The target is a DUF4250 domain-containing protein from the Terrabacteria group.

Target sequence: MDNNKLKTMDPFMLLSIVNMKLRDFYSNLDDYCEDIGVDKELLKERLLTVGYKYDGETNSFVSL

Starting antibody Fv, numbered sequentially along each chain: VH: QVQLLESGGGLVQPGGSLRLSCAASGFTFSDYDMSWVRQAPGKGLEWVSGIFAEVGVTYYADSVKGRFTISRDNSKNTLYLQMNSLRAEDTAVYYCARKSYRPRTGDPGGYWGQGTLVTVSS VL: QSVLTQPPSASGTPGQRVTISCSGSSSNSGRYSFSWYQQLPGTAPKLLIYKNNNRPSGVPDRFSGSKSGTSASLAISGLQSEDEADYYCSALDIDDTHPVFGGGTKLTVL

Modelled complex:
């Protein structure tokens, strides 16, 4: 996973990978993005284009 | 107790098809990503395919892309693997696996069925 | 799939200590989480070690795991005849979606 894949990966595959990583490996989005080395705002923007936003209470991207 | 029971294996000719099933019990099936792992006779373990819990997105090893289709039916607690255009190198024991290694919560993972044998031979 | 290299065989005598190595290639982050599986003849693999050095409930403490960089080691102390099995390492790179497996080591108890 890198910033190029954030732009080019199928957005539902991206959603699924990120939500799996948040569920299983990371306590929050900041830790995920920092450890993997991806731009948090780019990730949030990409998933928003398909109607998903980060919810800190569930630690996941949820549909609008 | 978590239980995974594979079925549907058998003898098939090259180019043939089989559908494997995995009956799941002892956990909330819809909460878990699932996968298939295979082991050719006398060989090691190879991850084949996975399916995510929430959106149902699927992904595959390059060796099976375009030939195998993983799916799930959450109402029946069942995972499937449709195998088409079978080749001799697909001969293996196929294991159903629950993805539950979660270091964030301390879950060790390691939940596998007993396997079902697929033999592709003329 | 990333390659994990194990010796194809290992042996020991009852009561001794044996180690099985697992060498990974550093193709991604190199931050692996290692697991070890025991496979008795005709059975499915059973988890022995997860998260490099943790034992799940029911695994005797004579089984231990360690990690050094992209490599891992399984140690079996107080070797017993029932330890004769195939042993597989598995690694999950933190950036990957699924683990990879080593080719296995056949342990013979002499």
């Amino acid at each position: 996973m890198d910033n190029n894949k954030l732009k080019t990966m199928d957005p539902f595959m991206l959603l699924s990978i990120v939500n799996m990583k948040l569920r299983d490996f990371y306590s929050n989005l900041d830790d995920y993005c920092e450890d993997i080395g991806v731009d948090k705002e780019l990730l949030k923007e990409r998933l928003l284009t398909v109607g998903y936003k980060y919810d800190g209470e569930t630690n996941s991207f949820v549909s609008l | 107790q978590v239980q995974l029971l594979e079925s549907g294996g058998g003898l098939v000719q090259p180019g043939g098809s089989l559908r494997l099933s995995c009956a799941a019990s002892g956990f909330t099936f819809s909460d878990y990503d699932m996968s298939w792992v295979r082991q050719a006779p006398g060989k090691g373990l190879e991850w084949v395919s996975g399916i995510f819990a929430e959106v149902g997105v699927t992904y595959y090893a390059d060796s099976v892309k375009g030939r195998f289709t993983i799916s799930r039916d959450n109402s029946k607690n069942t995972l499937y693997l449709q195998m088409n255009s079978l080749r001799a190198e697909d001969t293996a024991v196929y294991y159903c696996a629950r993805k539950s290694y979660r270091p964030r919560t301390g879950d060790p993972g390691g939940y596998w069925g007993q396997g079902t044998l697929v033999t592709v031979s003329s | 799939q990333s390659v994990l290299t194990q010796p194809p065989s290992a042996s020991g005598t009852p009561g001794q200590r044996v180690t099985i190595s697992c060498s990974g290639s550093s193709s991604n982050s190199g931050r692996y989480s290692f697991s070890w599986y025991q496979q008795l003849p005709g059975t499915a693999p059973k988890l022995l070690i997860y998260k490099n050095n943790n034992r799940p409930s029911g695994v005797p403490d004579r089984f231990s795991g360690s990690k050094s960089g992209t490599s891992a080691s399984l140690a079996i102390s107080g070797l017993q005849s029932e330890d004769e099995a195939d042993y597989y390492c598995s690694a999950l790179d933190i950036d990957d979606t699924h683990p990879v497996f080593g080719g296995g080591t056949k342990l013979t108890v002499l």

All structures and effects described here come from computation, with none measured by experiment.

The first candidate, light-chain T97I, is predicted to perform better against the target than the starting sequence. In CDR-L3, threonine rests against the target's I17, while isoleucine also reaches M20 on the same helix. That extra reach probably helps, and heavy-chain V55 picks up the target's F12 as well. This candidate becomes the parent sequence.

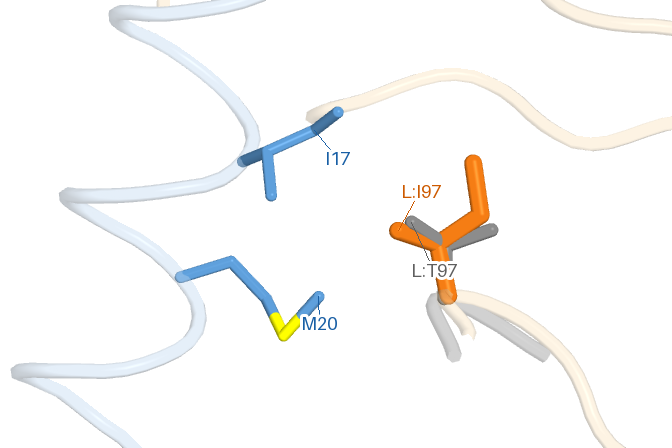
Light-chain T97I beside target I17 and M20, with the old side chain gray, the new one orange and target residues blue. Each close-up shows one of several predicted models, with close polar atoms joined by dashes; only those that persist from model to model count as bonds in the text.

Heavy-chain Y101G likely makes a much looser binder than the parent sequence. This CDR-H3 tyrosine lies against the target's F25, and glycine, lacking a side chain, holds no steady contact. The antibody shifts, with heavy-chain F52 losing target I17 and heavy-chain K99 losing target M20.

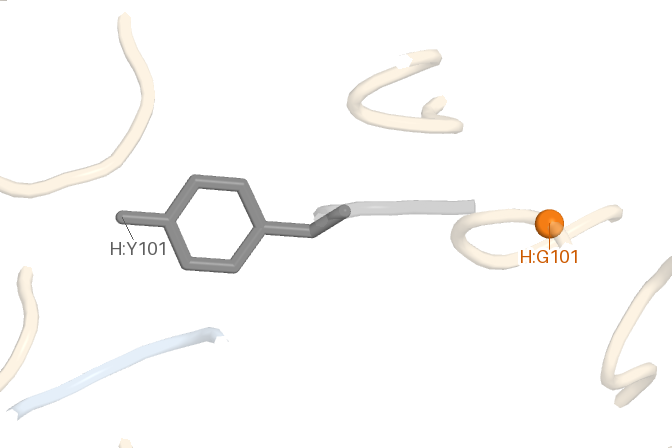
Heavy-chain Y101G, with the old binder overlaid on the new pose.

The heavy-chain P103N variant's predicted binding falls far below the parent sequence's. This CDR-H3 proline also sits against target F25, whereas asparagine finds no lasting partner and the antibody moves. Proline offers a nonpolar ring and restricts the backbone, and either may matter here.

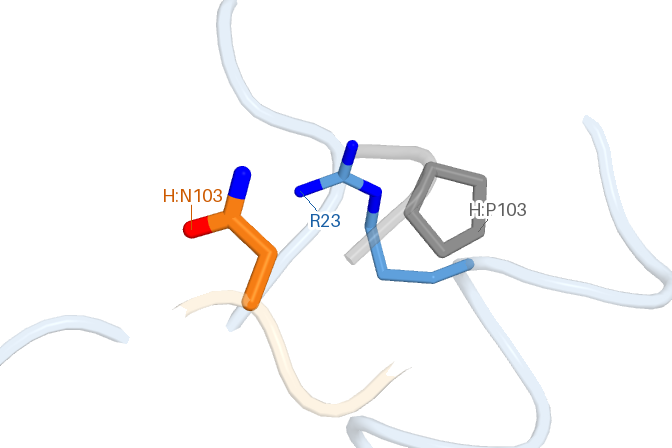
Heavy-chain P103N near target R23, with the old binder overlaid on the new pose.

Light-chain R31Y produces looser modelled binding than the parent sequence. From CDR-L1, arginine forms a salt bridge with the target's D35 and hydrogen-bonds to its backbone. Neutral tyrosine keeps neither interaction, suggesting that this acidic spot prefers a positive partner.

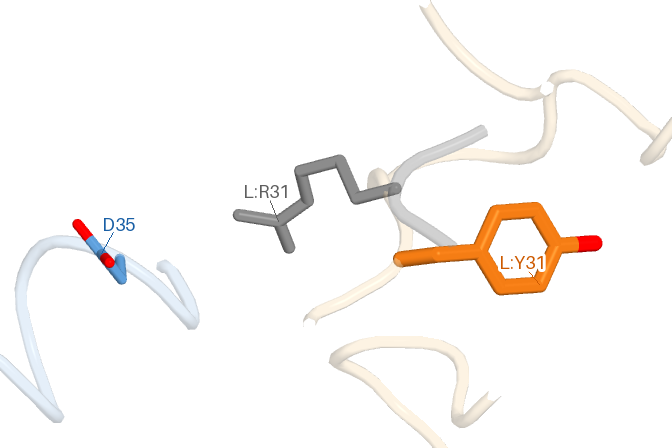
Light-chain R31Y beside target D35.

Incorporating light-chain I97E is expected to leave affinity about the same. Glutamate lies against target I17 and M20 just as isoleucine does, presumably using the carbon stem of its side chain. Reach may therefore count for more than hydrophobicity alone. The parent sequence keeps isoleucine.

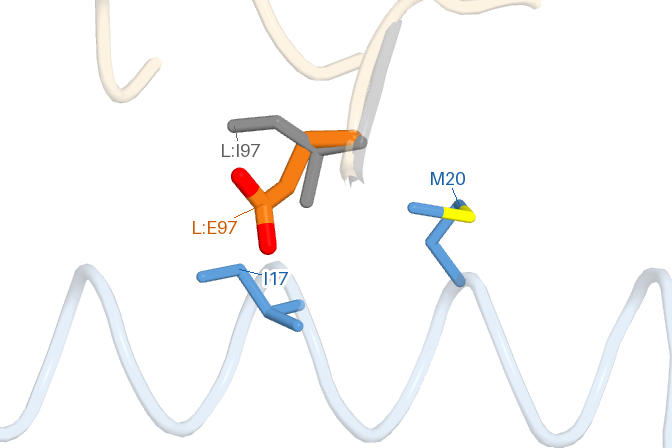
Light-chain I97E beside target I17 and M20.

Against the target, heavy-chain Y101T is predicted to perform far worse than the parent sequence. Threonine gives up tyrosine's contact with target F25 and only grazes R23. Next door, heavy-chain R102 loses its salt bridge to target D24, so the disruption seems to spread along the loop.

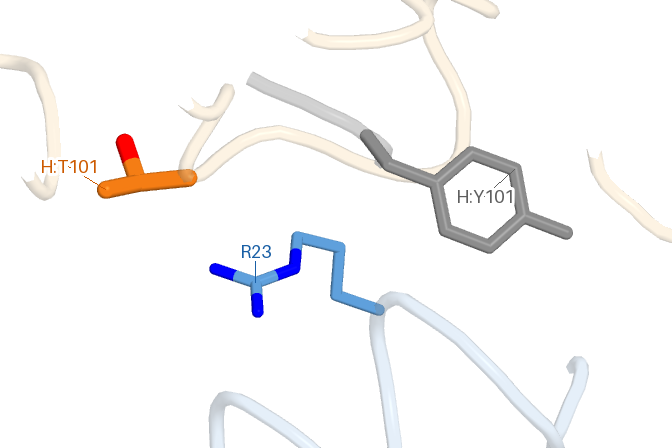
Heavy-chain Y101T near target R23, with the old binder overlaid on the new pose.

Heavy-chain Y101L likely loosens binding greatly relative to the parent sequence. The modelled complex is too uncertain for its contacts to be read. Together with glycine and threonine, leucine suggests that target F25 favors a broad aromatic neighbor here, and that being nonpolar is not enough.

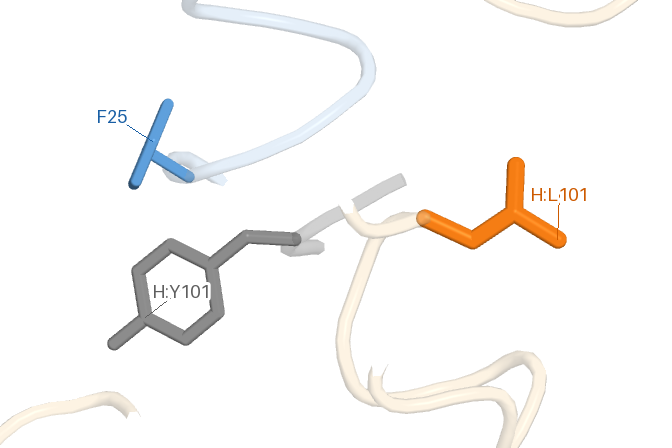
Heavy-chain Y101L near target F25, with the variant overlaid on the parent's pose.

The heavy-chain V57A variant's computed binding parallels the parent sequence's. In CDR-H2, valine touches target F12, M13 and S16, while the smaller alanine keeps only M13. Heavy-chain K99 also loses target M20 and its salt bridge to D24. The contacts do not explain why this costs so little, and valine stays.

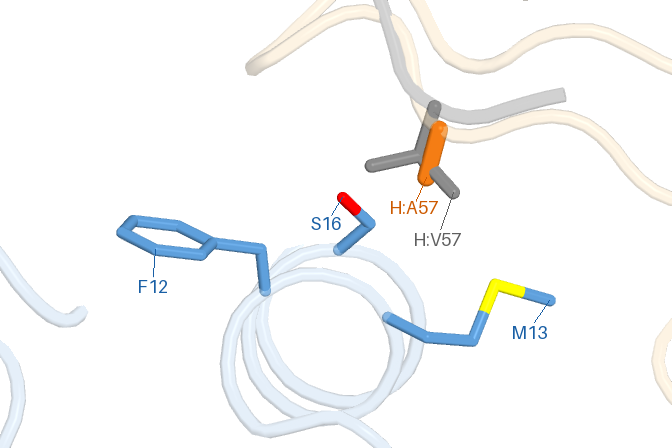
Heavy-chain V57A beside target F12, M13 and S16.

Heavy-chain V55T produces tighter predicted binding than the parent sequence. This CDR-H2 valine leans on target F12, whereas threonine settles against L15 and S16 and hydrogen-bonds to S16. Heavy-chain E54 also gains contact with target N19. Threonine is close to valine in shape but carries a hydroxyl, which plausibly suits the polar serine. The swap joins light-chain T97I in the parent sequence.

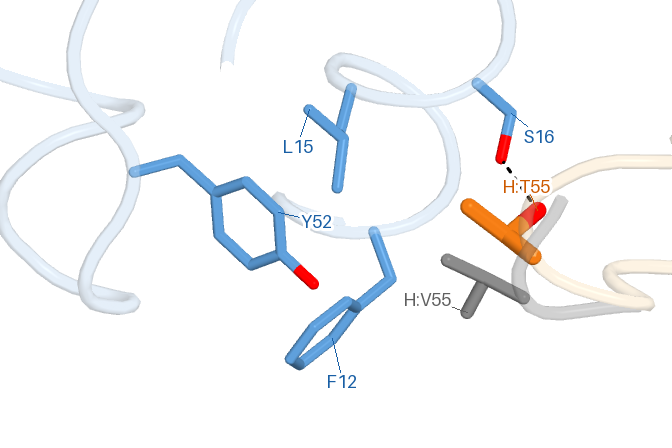
Heavy-chain V55T among target F12, L15, S16 and Y52.

Incorporating heavy-chain F52W is expected to reduce affinity sharply. The CDR-H2 phenylalanine covers target S16, I17 and M20 along one face of a helix. With tryptophan, no reliable placement of the antibody emerges. Its larger ring system may not fit, though that is only a guess.

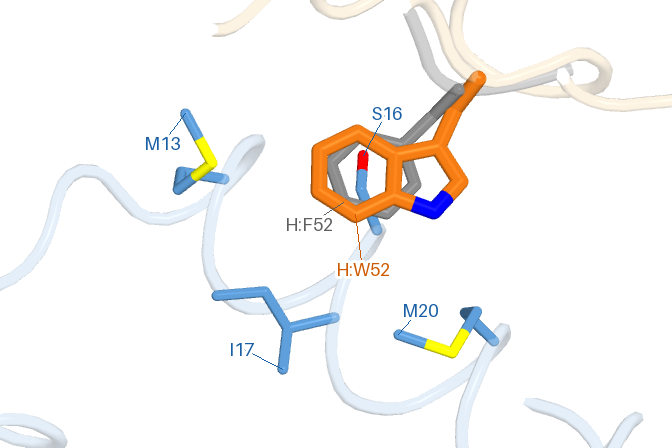
Heavy-chain F52W beside target M13, S16, I17 and M20.

The heavy-chain P103M variant is predicted to perform far worse than the parent sequence. Methionine lies against target R23 instead of F25, while heavy-chain F52 loses target I17 and heavy-chain E54 loses target N19. A flexible nonpolar side chain apparently cannot stand in for proline.

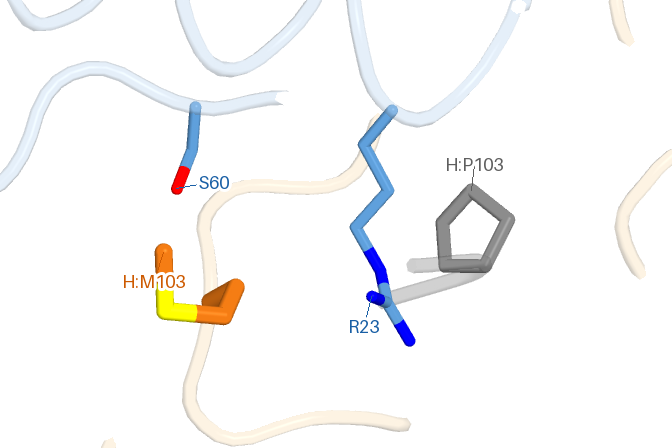
Heavy-chain P103M near target R23 and S60, with the old binder overlaid on the new pose.

Heavy-chain R104N likely makes a far looser binder than the parent sequence. This CDR-H3 arginine stretches along target D24, F25, Y26 and S27, hydrogen-bonds to the backbone of R23 and Y26, and pairs its own backbone with that of D24. Asparagine ends up against target M20 in a shifted complex, probably being too short and lacking the donors to sustain that network.

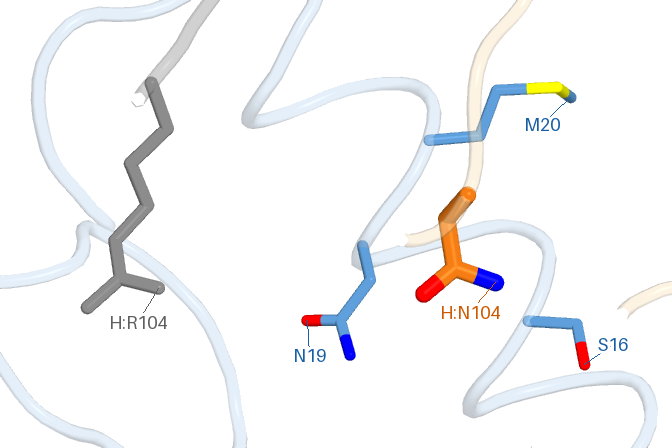
Heavy-chain R104N near target S16, N19 and M20, with the old binder overlaid on the new pose.

In the model, heavy-chain P103Q's binding greatly underperforms the parent sequence's. Glutamine leaves target F25 and merely brushes R23, and the antibody slides to a new position. Light-chain S33 now meets F25, but that seems a poor substitute for the proline ring.

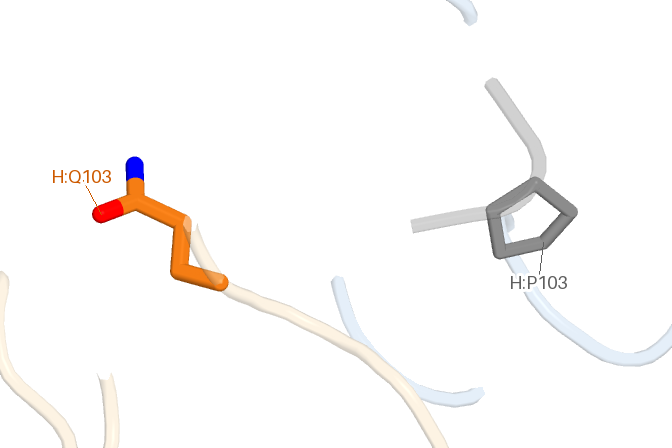
Heavy-chain P103Q, with the old binder overlaid on the new pose.

Heavy-chain R102Y produces much looser computed binding than the parent sequence. In CDR-H3, arginine lies against target R23 and D24 and forms a salt bridge with D24. Tyrosine removes the positive charge next to R23 but makes no persistent contact. The attraction to D24 apparently outweighs any repulsion from R23.

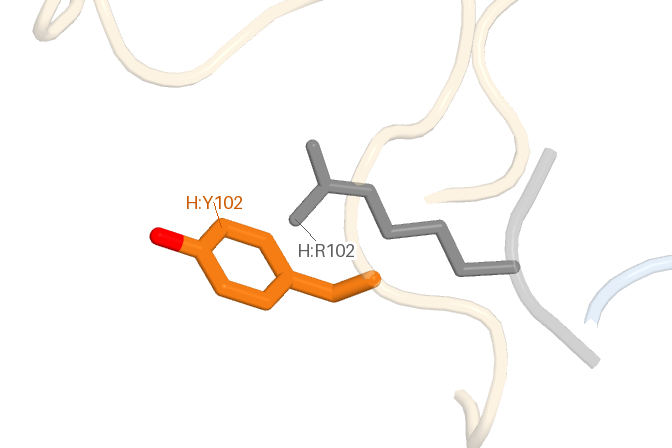
Heavy-chain R102Y, with the old binder overlaid on the new pose.

Incorporating heavy-chain P103Y is predicted to lower affinity greatly. Tyrosine trades proline's contact with target F25 for R23 and Y26. New backbone hydrogen bonds appear elsewhere, but CDR-H2 loses contacts with target I17 and N19. Polar, nonpolar and aromatic replacements all give up F25, pointing to proline's compact shape or its hold on the loop.

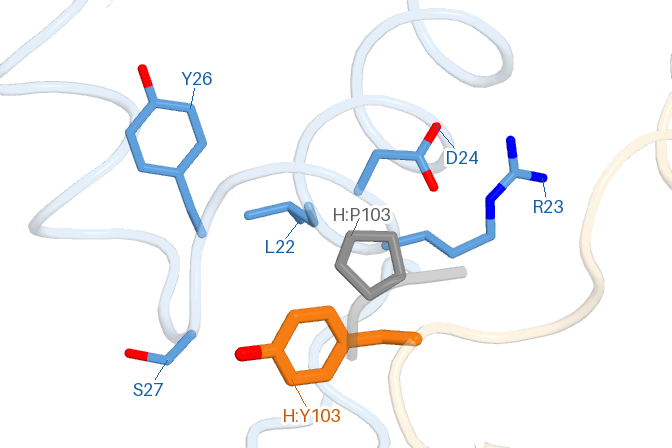
Heavy-chain P103Y near target L22, R23, D24, Y26 and S27, with the old binder overlaid on the new pose.

Against the target, heavy-chain Y59M is expected to perform worse than the parent sequence. The CDR-H2 tyrosine only skims target M13, while methionine makes fuller contact with it. The contacts do not account for the decline, a reminder that more packing need not improve a design.

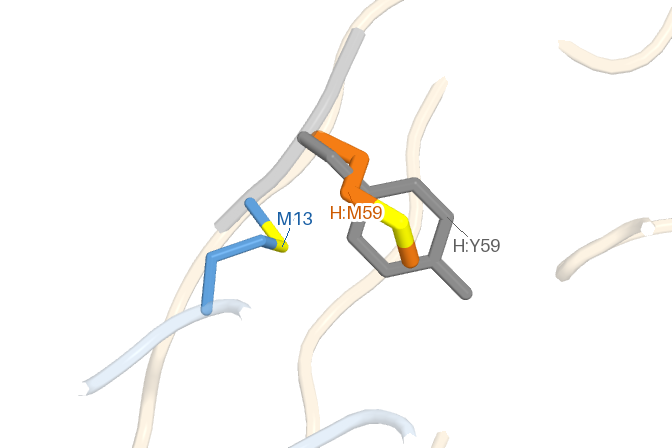
Heavy-chain Y59M beside target M13.

Heavy-chain R104D likely weakens binding severely relative to the parent sequence. Like asparagine, aspartate abandons the stretch from target R23 to S27 and lands on M20 as the antibody shifts. Heavy-chain D33 also loses its salt bridge to target R23. A negative charge near target D24 may hurt, but neutral asparagine fares poorly too, so losing arginine's reach and hydrogen bonds is the likelier cause.

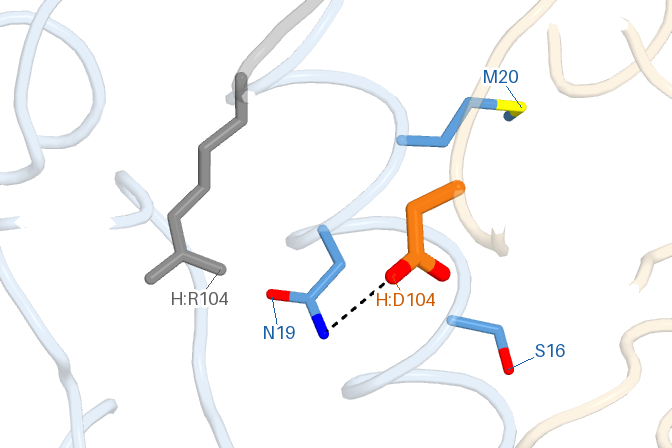
Heavy-chain R104D near target S16, N19 and M20, with the old binder overlaid on the new pose.

The heavy-chain E54L variant's predicted binding trails the parent sequence's by a wide margin. This CDR-H2 glutamate both touches and hydrogen-bonds to target N19. Leucine keeps the touch but has no polar group to offer the asparagine's amide, so the lost hydrogen bond is the probable reason.

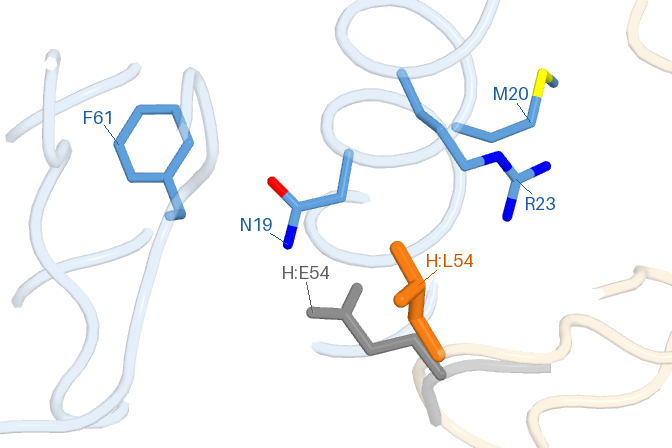
Heavy-chain E54L among target N19, M20, R23 and F61.

The best design overall is light-chain T97I + heavy-chain V55T, which has a confidently modelled interface and is predicted to bind far better than the starting antibody.

Final sequence: VH: QVQLLESGGGLVQPGGSLRLSCAASGFTFSDYDMSWVRQAPGKGLEWVSGIFAETGVTYYADSVKGRFTISRDNSKNTLYLQMNSLRAEDTAVYYCARKSYRPRTGDPGGYWGQGTLVTVSS VL: QSVLTQPPSASGTPGQRVTISCSGSSSNSGRYSFSWYQQLPGTAPKLLIYKNNNRPSGVPDRFSGSKSGTSASLAISGLQSEDEADYYCSALDIDDIHPVFGGGTKLTVL

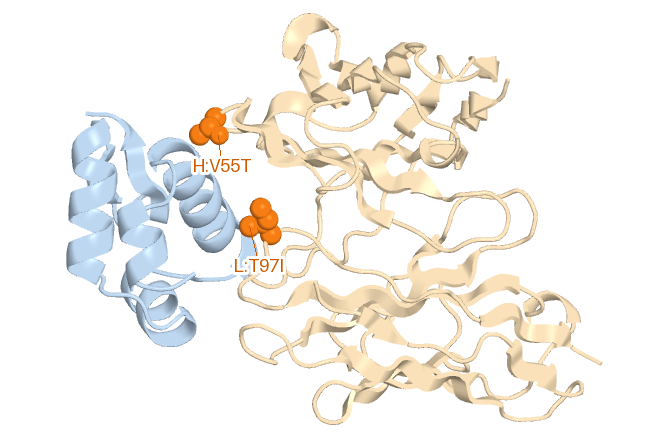
The final complex, with the target pale blue, the binder pale orange and the side chains changed by light-chain T97I + heavy-chain V55T as orange spheres.

The predictions favor leaving the heart of CDR-H3 intact. Heavy-chain Y101 and P103 supply an aromatic ring and a compact, rigid one against target F25. Heavy-chain R102 pairs with target D24, and heavy-chain R104 follows the target from R23 to S27 with a long side chain rich in hydrogen-bond donors. Every swap tried at these positions carries a large predicted cost.

Along the target helix from L15 to M20, the predictions favor phenylalanine at heavy-chain 52, a hydrogen-bonding glutamate at heavy-chain 54 for N19, and a small hydroxyl-bearing residue at heavy-chain 55 for S16. Light-chain 97 does best with a side chain that reaches both I17 and M20, whether isoleucine or glutamate, and heavy-chain 57 accepts valine or alanine. Target D35 prefers a positive partner at light-chain 31. They argue against enlarging heavy-chain F52, replacing heavy-chain Y59 with methionine, and trading a salt bridge or hydrogen bond for plain bulk.